# Side-chain chemistry at a nanobody interface with Outer envelope protein 61

The site considered here on Outer envelope protein 61, from flowering plants, is largely helical and mixes charged groups with exposed hydrophobic surface. A binder must fit this surface while compensating any polar group that it deprives of water.

Target sequence: MMNPEMMRLAEEQMRRMSPDDLARMQRQLASNPDLVKLASESMINMTPHDFKIAFQQLNQTSPEEMLSMAEKLATAKPEEFAAMKAQADAQISHAISGAKALKQQGNELHSRGRYAEAAAKYDLAKDSLKNVPSAAALTLRVQCSLNLMSCYLKSGKFQECLNEGSEVLLGCDDSSNVVVKACYRRGQAYRGLGNLQAAVADLSKAHEISPEDETIAEVLRETQG

Starting nanobody: EVQLVESGGGVVQPGGSLRLSCAASGFTIFSKNLYWYRQAAGIERELIASIRFLIFDNYVKSVKGRFTISRDNSENTMYLQMNSLRAEDTGLYYCATKIRDPRTEISGSHWGQGTLVTVSS

In silico complex, binder last:
Amino acid sequence: MMNPEMMRLAEEQMRRMSPDDLARMQRQLASNPDLVKLASESMINMTPHDFKIAFQQLNQTSPEEMLSMAEKLATAKPEEFAAMKAQADAQISHAISGAKALKQQGNELHSRGRYAEAAAKYDLAKDSLKNVPSAAALTLRVQCSLNLMSCYLKSGKFQECLNEGSEVLLGCDDSSNVVVKACYRRGQAYRGLGNLQAAVADLSKAHEISPEDETIAEVLRETQG
Amino acid sequence: EVQLVESGGGVVQPGGSLRLSCAASGFTIFSKNLYWYRQAAGIERELIASIRFLIFDNYVKSVKGRFTISRDNSENTMYLQMNSLRAEDTGLYYCATKIRDPRTEISGSHWGQGTLVTVSS
């Protein structure tokens, strides 16, 4: 069963489709009652993360393609369904492998101080995964975003770092290692922009979550004065 | 070629409402990640709302429950509904998206010119 938030999100998406798109989808669903059942059963087993990824993919698919895909799912024999899933899994795995290679290339450039080139690799890895419906792809995109922030800091591009960090933080839980890194780096970007109040706020949050990190503590003390 | 044009700003009393619009041209907003930022005098632009994957809207704590981001794909326009406005909401409001620049190989933010919202009695 989808949680209430995911149900509300799915309903909101459907309201934003054009009337013509909705009418085509409704006609197709009405003529294929097994399709409605199959779609409902498939959604029950999705985590909230998987649901976000799946809806990102749907936003890239035309209503006609979506209805055709749904009809194929409704009429698929078990072995046909398994083949379709295997092909989708292979495409996702391929995309993740490519992004991992790009991230590793970025890491090598970063270690050599070639921050602009490293940033390009991290951005390409992140962009290549933007529509990949996988928890692993989401994790990798966030890692690339954090590394991109580091490139921006080392290059003195504080506004770019701030923008990247705010995007990461907007979608995150409050107590993860991602939050510590994003707040630390965004705090340093605010410091570079001369906004010491925002810098202290971010550095304090990073310190609160990771009080044993002496680097964060030192930068916080320096920023406070 | 890529353009974002904000409108709908104005002067409103505390507790009032405004609806901002962001008309896009030179690209389709379908499937794009879309953002609203605001900028108070003398400080950096603050990301306040995003809509990703068409249905995943996120907000900073200071506006959650009061502001709603939405889009109309047929009009190629996104919106920010602002309710229960407060003095601290005063500022210049920008819509934004990210588009990968093939020349620099980096995704860059594209901004509108901004629309001014003033909350005062």

All structures and changes in binding are computational predictions, unconfirmed by measurement. Numbering runs sequentially along each chain, and residues belong to the binder unless assigned to the target. Each round modifies, and is compared with, the current lead, initially the starting nanobody.

## F53W and I106F

The predicted affinity of the F53W/I106F variant decreases sharply. In the current lead, Phe53 in CDR2 grazes target Leu58, and Ile106 in CDR3 rests against target Ala119 and Asp123. The variant cannot be placed reliably. Added bulk may obstruct the fit, but neither substitution can be singled out.

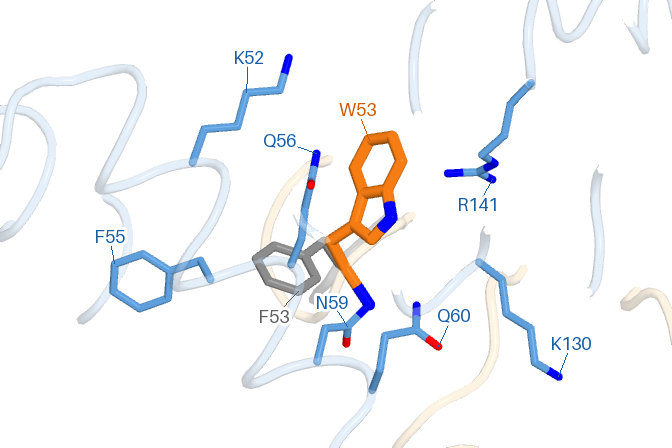
F53W near target Gln56, Asn59 and Lys130, with the old side chain gray, the new one orange and target residues blue. Only one of the repeated predictions is pictured each time, with dashes for its possible hydrogen bonds; the description keeps to bonds found in a majority of the models.

## F30T, L54N and R100A

For F30T/L54N/R100A, the computed strength of binding shrinks greatly, and no dependable pose emerges. Previously, Phe30 in CDR1 meets target Gln60, Leu54 in CDR2 has no steady partner, and Arg100 in CDR3 forms a salt bridge with target Asp123 while contacting target Leu124. Removing that charge pair is one plausible cause.

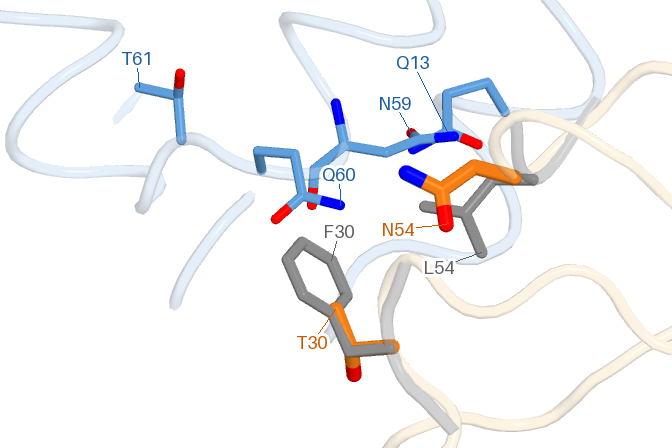
L54N and F30T, laid onto the earlier pose, near target Asn59, Gln60 and Thr61.

## F30H

The binding prediction for F30H is essentially no change. The pose shifts, His30 contacts target Thr61 instead of Gln60, and framework Lys61 loses its salt bridge with target Asp174. A more polar ring seems tolerated, but the current lead keeps Phe30.

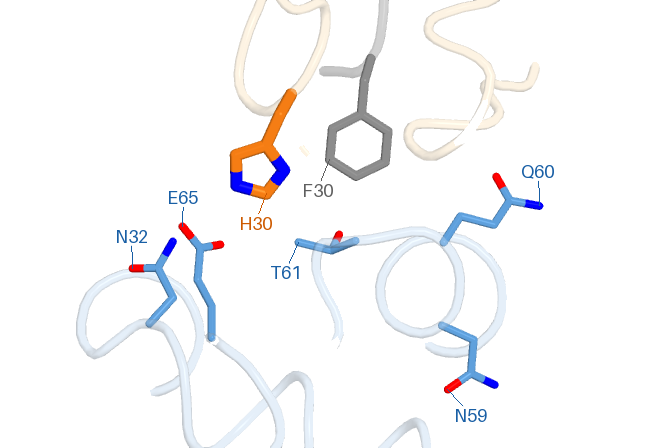
F30H near target Asn59, Gln60 and Thr61.

## F30K, F53T and E105W

The modelled affinity of F30K/F53T/E105W falls steeply. The rings beside target Gln60 and Leu58 disappear, while a bulky indole replaces CDR3 Glu105, which only brushes target Ala120 and Asp123. Without a credible pose, the contacts cannot explain the loss.

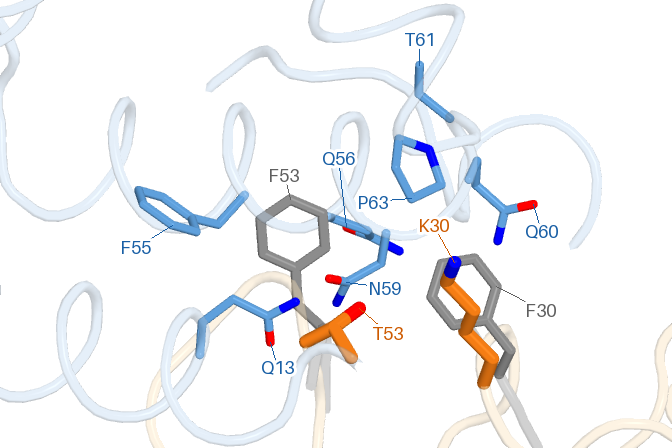
F53T and F30K, laid onto the earlier pose, near target Gln56, Asn59 and Gln60.

## Y35V, F53M and F56Y

With Y35V/F53M/F56Y, predicted binding weakens greatly, leaving the pose uncertain. Tyr35 in CDR1 lies against target Glu167 and hydrogen-bonds to it, whereas valine lacks both the reach and the hydroxyl. This may matter more than altering the lightly engaged Phe53 or unpartnered Phe56, although the effects are not separated.

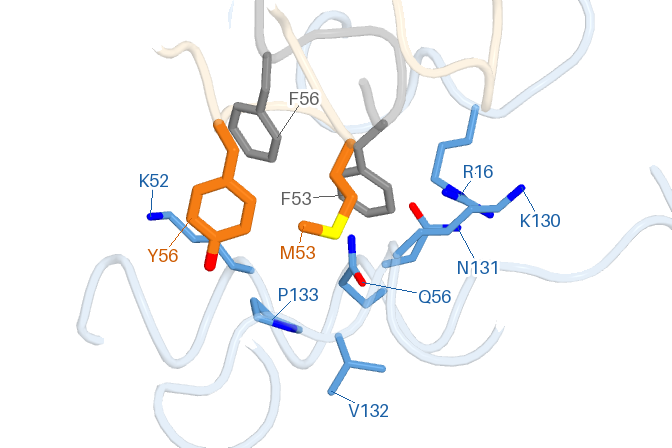
F53M and F56Y near target Gln56, Asn131 and Pro133.

## K32Y

The binding prediction for K32Y is a gain, and this variant becomes the current lead. Neither side chain at this CDR1 position contacts the target steadily, so the effect appears indirect. In the shifted pose, CDR3 Lys98 settles against target Glu167 and is no longer close to target Lys126, possibly easing repulsion.

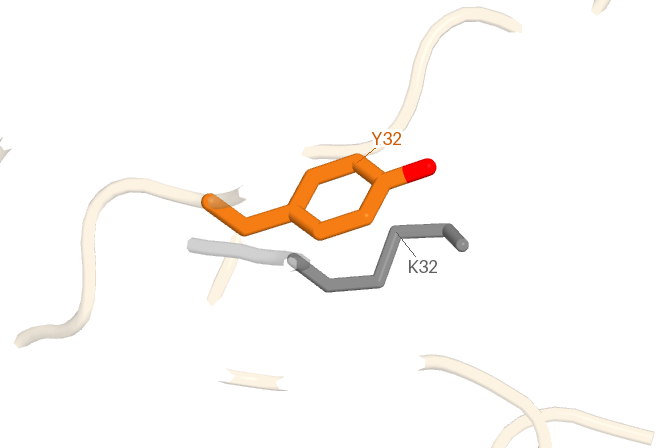
K32Y, with no target residue close enough to be drawn.

## R52E and N58Y

The expected affinity of R52E/N58Y decreases sharply. Both positions lie in CDR2, with Arg52 near the like charge of target Arg141 and Asn58 against target Leu170. Charge reversal looks attractive, yet no reliable complex results. Glutamate might be repelled by target Glu167, or tyrosine might crowd the surface.

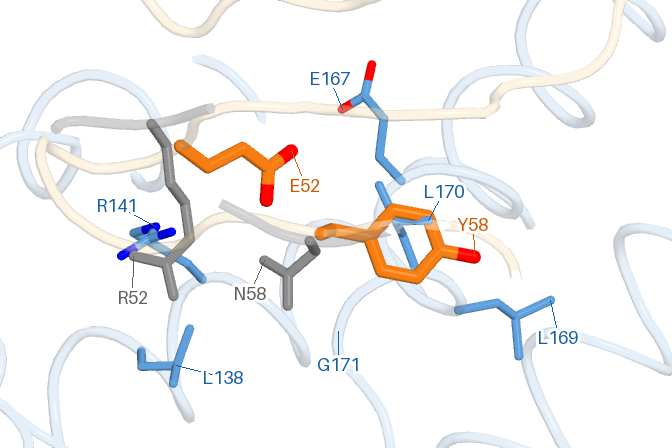
R52E and N58Y, laid onto the earlier pose, near target Arg141, Glu167 and Leu170.

## L54A, F56G and D57T

For L54A/F56G/D57T, the computed strength of binding grows, and all three substitutions are carried forward. None of the original CDR2 residues has a steady partner. After a shift in pose, Ala54 contacts target Pro133 and Arg52 hydrogen-bonds to the backbone of target Glu167, while Gly56 and Thr57 remain unengaged. Reduced bulk may let the loop approach more closely.

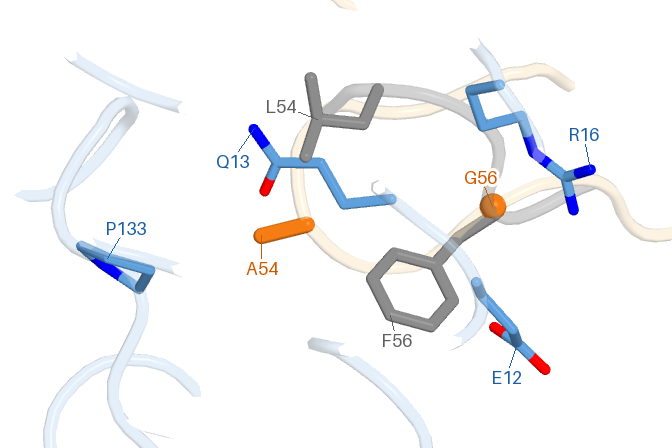
L54A and F56G, with the old binder laid onto the new pose, near target Arg16 and Pro133.

## S31N and K98S

The prediction for S31N/K98S is a large loss of binding, with no trustworthy pose. Ser31 in CDR1 only skims target Lys130 and Asn131, whereas Lys98 forms salt bridges with target Glu164 and Glu167. A short, neutral serine cannot replace these, making K98S the likelier cause.

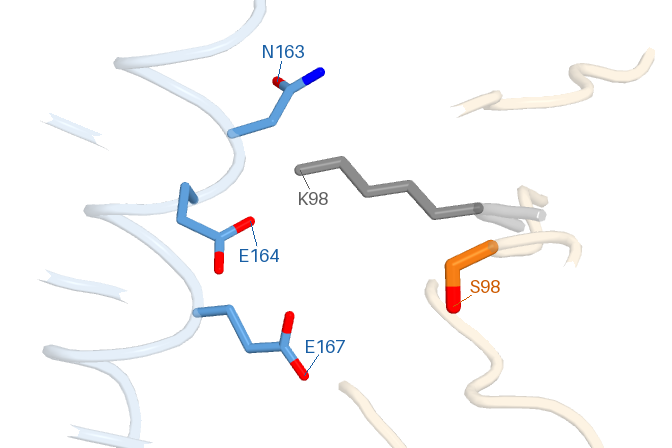
K98S near target Asn163, Glu164 and Glu167.

## I29F and G56L

The predicted affinity of I29F/G56L is maintained, and the current lead stands. Position 29 in CDR1 remains unengaged. As the pose shifts, Leu56 reaches target Lys52 and Gln56, and Phe53 meets target Gln60. However, target Glu167 loses its backbone hydrogen bond from Arg52 and its packing with Lys98, so gains and losses may cancel.

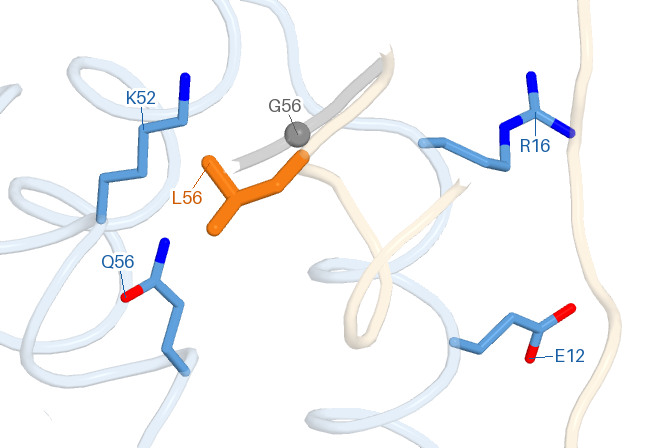
G56L near target Lys52 and Gln56.

## S31G and S109Y

With S31G/S109Y, modelled binding strengthens, and the variant becomes the current lead. Gly31, like serine, only grazes target Lys130 and Asn131. In CDR3, Ser109 scarcely reaches target Asn163, but Tyr109 lies against it and hydrogen-bonds to target Glu167. The longer side chain plausibly supplies the gain, though it is not tested alone. The shifted pose also returns Lys98 to the vicinity of target Lys126.

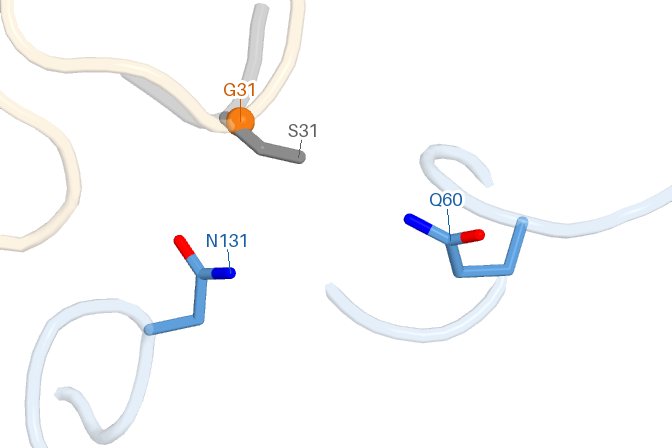
S31G near target Gln60 and Asn131.

## G31Q and E105Y

The binding prediction for G31Q/E105Y is a loss. Both positions remain marginal, with Gln31 beside target Asn131 and Tyr105 beside target Ala120 and Asp123. Elsewhere, Tyr37 gains contact with target Asn163 and Arg52 forms a salt bridge with target Glu167. Ile106, however, no longer lies against target Asp123, which may outweigh these additions.

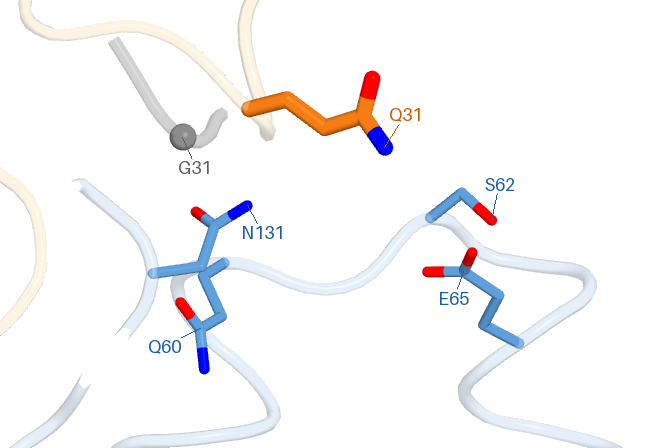
G31Q near target Gln60 and Asn131.

## T57E, Y59M and E105Y

The computed affinity of T57E/Y59M/E105Y decreases. In CDR2, position 57 stays unengaged and position 59 still brushes target Leu170, while Tyr105 is again peripheral. The pose shifts, Tyr37 meets target Asn163, and Ile106 exchanges target Asp123 for Ala120. The resemblance to the preceding round implicates E105Y without isolating it.

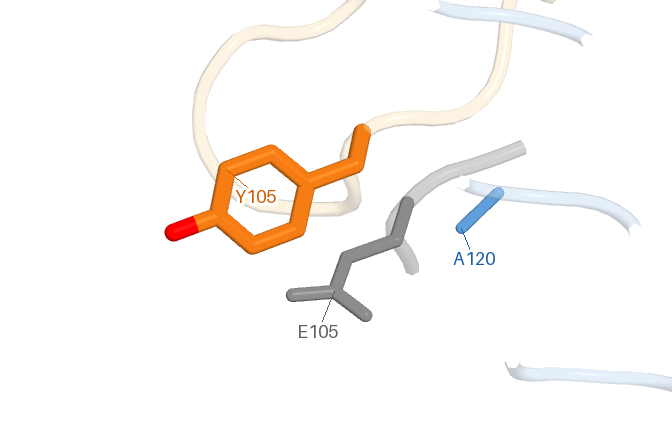
E105Y near target Ala120.

## Y35R and I106N

For Y35R/I106N, the predicted strength of binding shrinks greatly. Arg35 replaces tyrosine's hydrogen bond and packing at target Glu167 with a salt bridge, and Asn33 and Arg52 also gain bonds to that residue, but Lys98 loses its bridge there. Polar Asn106 abandons target Ala119 and Asp123, and in the shifted pose Ala54 and Ile55 leave target Pro133 and Leu138. New charge pairs apparently cannot repay the lost packing.

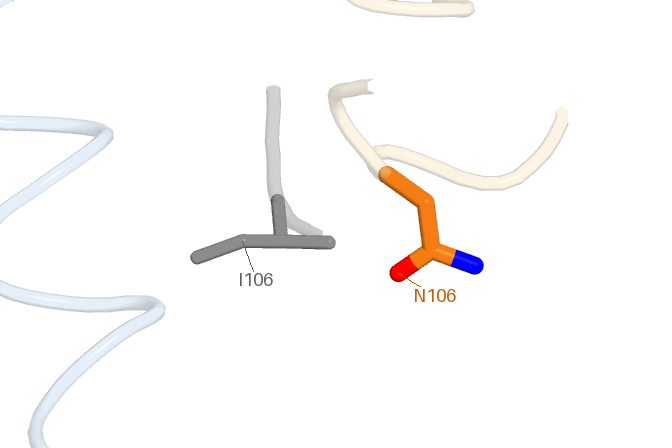
I106N, with the old binder laid onto the new pose and no target residue close enough to be drawn.

## I55T

The binding prediction for I55T is little or no change, and Ile55 is retained. The smaller, more polar threonine gives up the CDR2 contact with target Leu138, the pose shifts, and Tyr35 loses its hydrogen bond to target Glu167. Neither interaction appears indispensable here.

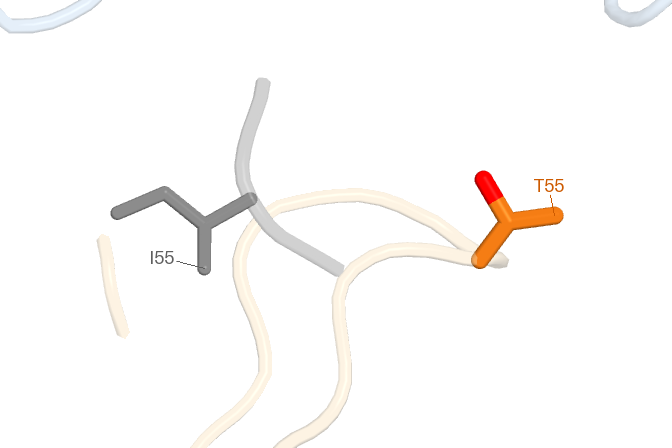
I55T, with the old binder laid onto the new pose and no target residue within drawing range.

## K98N and Y109I

The expected affinity of K98N/Y109I decreases. Asn98 escapes the like charge of target Lys126 but forfeits the salt bridges to target Glu164 and Glu167. Ile109 still contacts target Asn163 but cannot hydrogen-bond to target Glu167. Packing alone seems insufficient at this acidic patch.

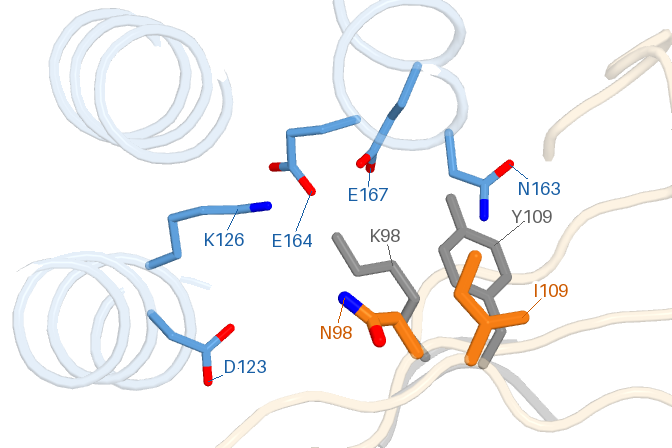
K98N and Y109I near target Lys126, Asn163, Glu164 and Glu167.

## The resulting design and the target's preferences

The best design combines S31G, K32Y, L54A, F56G, D57T and S109Y. Its interface is confidently modelled, and its predicted binding is far better than that of the starting nanobody.

Final sequence: EVQLVESGGGVVQPGGSLRLSCAASGFTIFGYNLYWYRQAAGIERELIASIRFAIGTNYVKSVKGRFTISRDNSENTMYLQMNSLRAEDTGLYYCATKIRDPRTEISGYHWGQGTLVTVSS

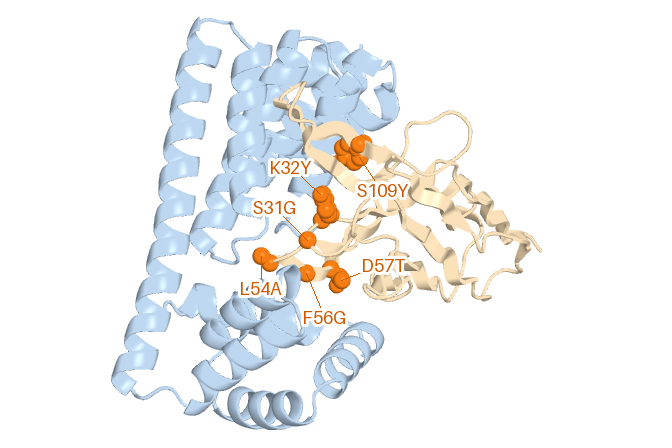
The final complex, with the target pale blue, the binder pale orange and side chains that differ from the start as orange spheres.

The predictions favor positive charges and hydrogen-bond donors facing the target's acidic helices. Lys98 pairs with target Glu164 and Glu167, Arg100 and Ser107 engage target Asp123, and Tyr35 and Tyr109 combine ring packing with hydrogen bonds to target Glu167. Around them, aliphatic Ile106 covers target Ala119 and Asp123, while Leu47, Asn58 and Val60 surround target Leu170. Framework Glu44 and Lys61 reach target Asn195 and Asp174, although neither is varied.

The predictions also favor tyrosine at position 32 and a compact CDR2 that brings Ala54 to target Pro133 and Arg52 to the target backbone. They disfavor variants that neutralize Lys98 or Arg100, replace Tyr35 or Ile106, or put an aromatic ring at position 105, although each of these cautions rests on substitutions made in combination.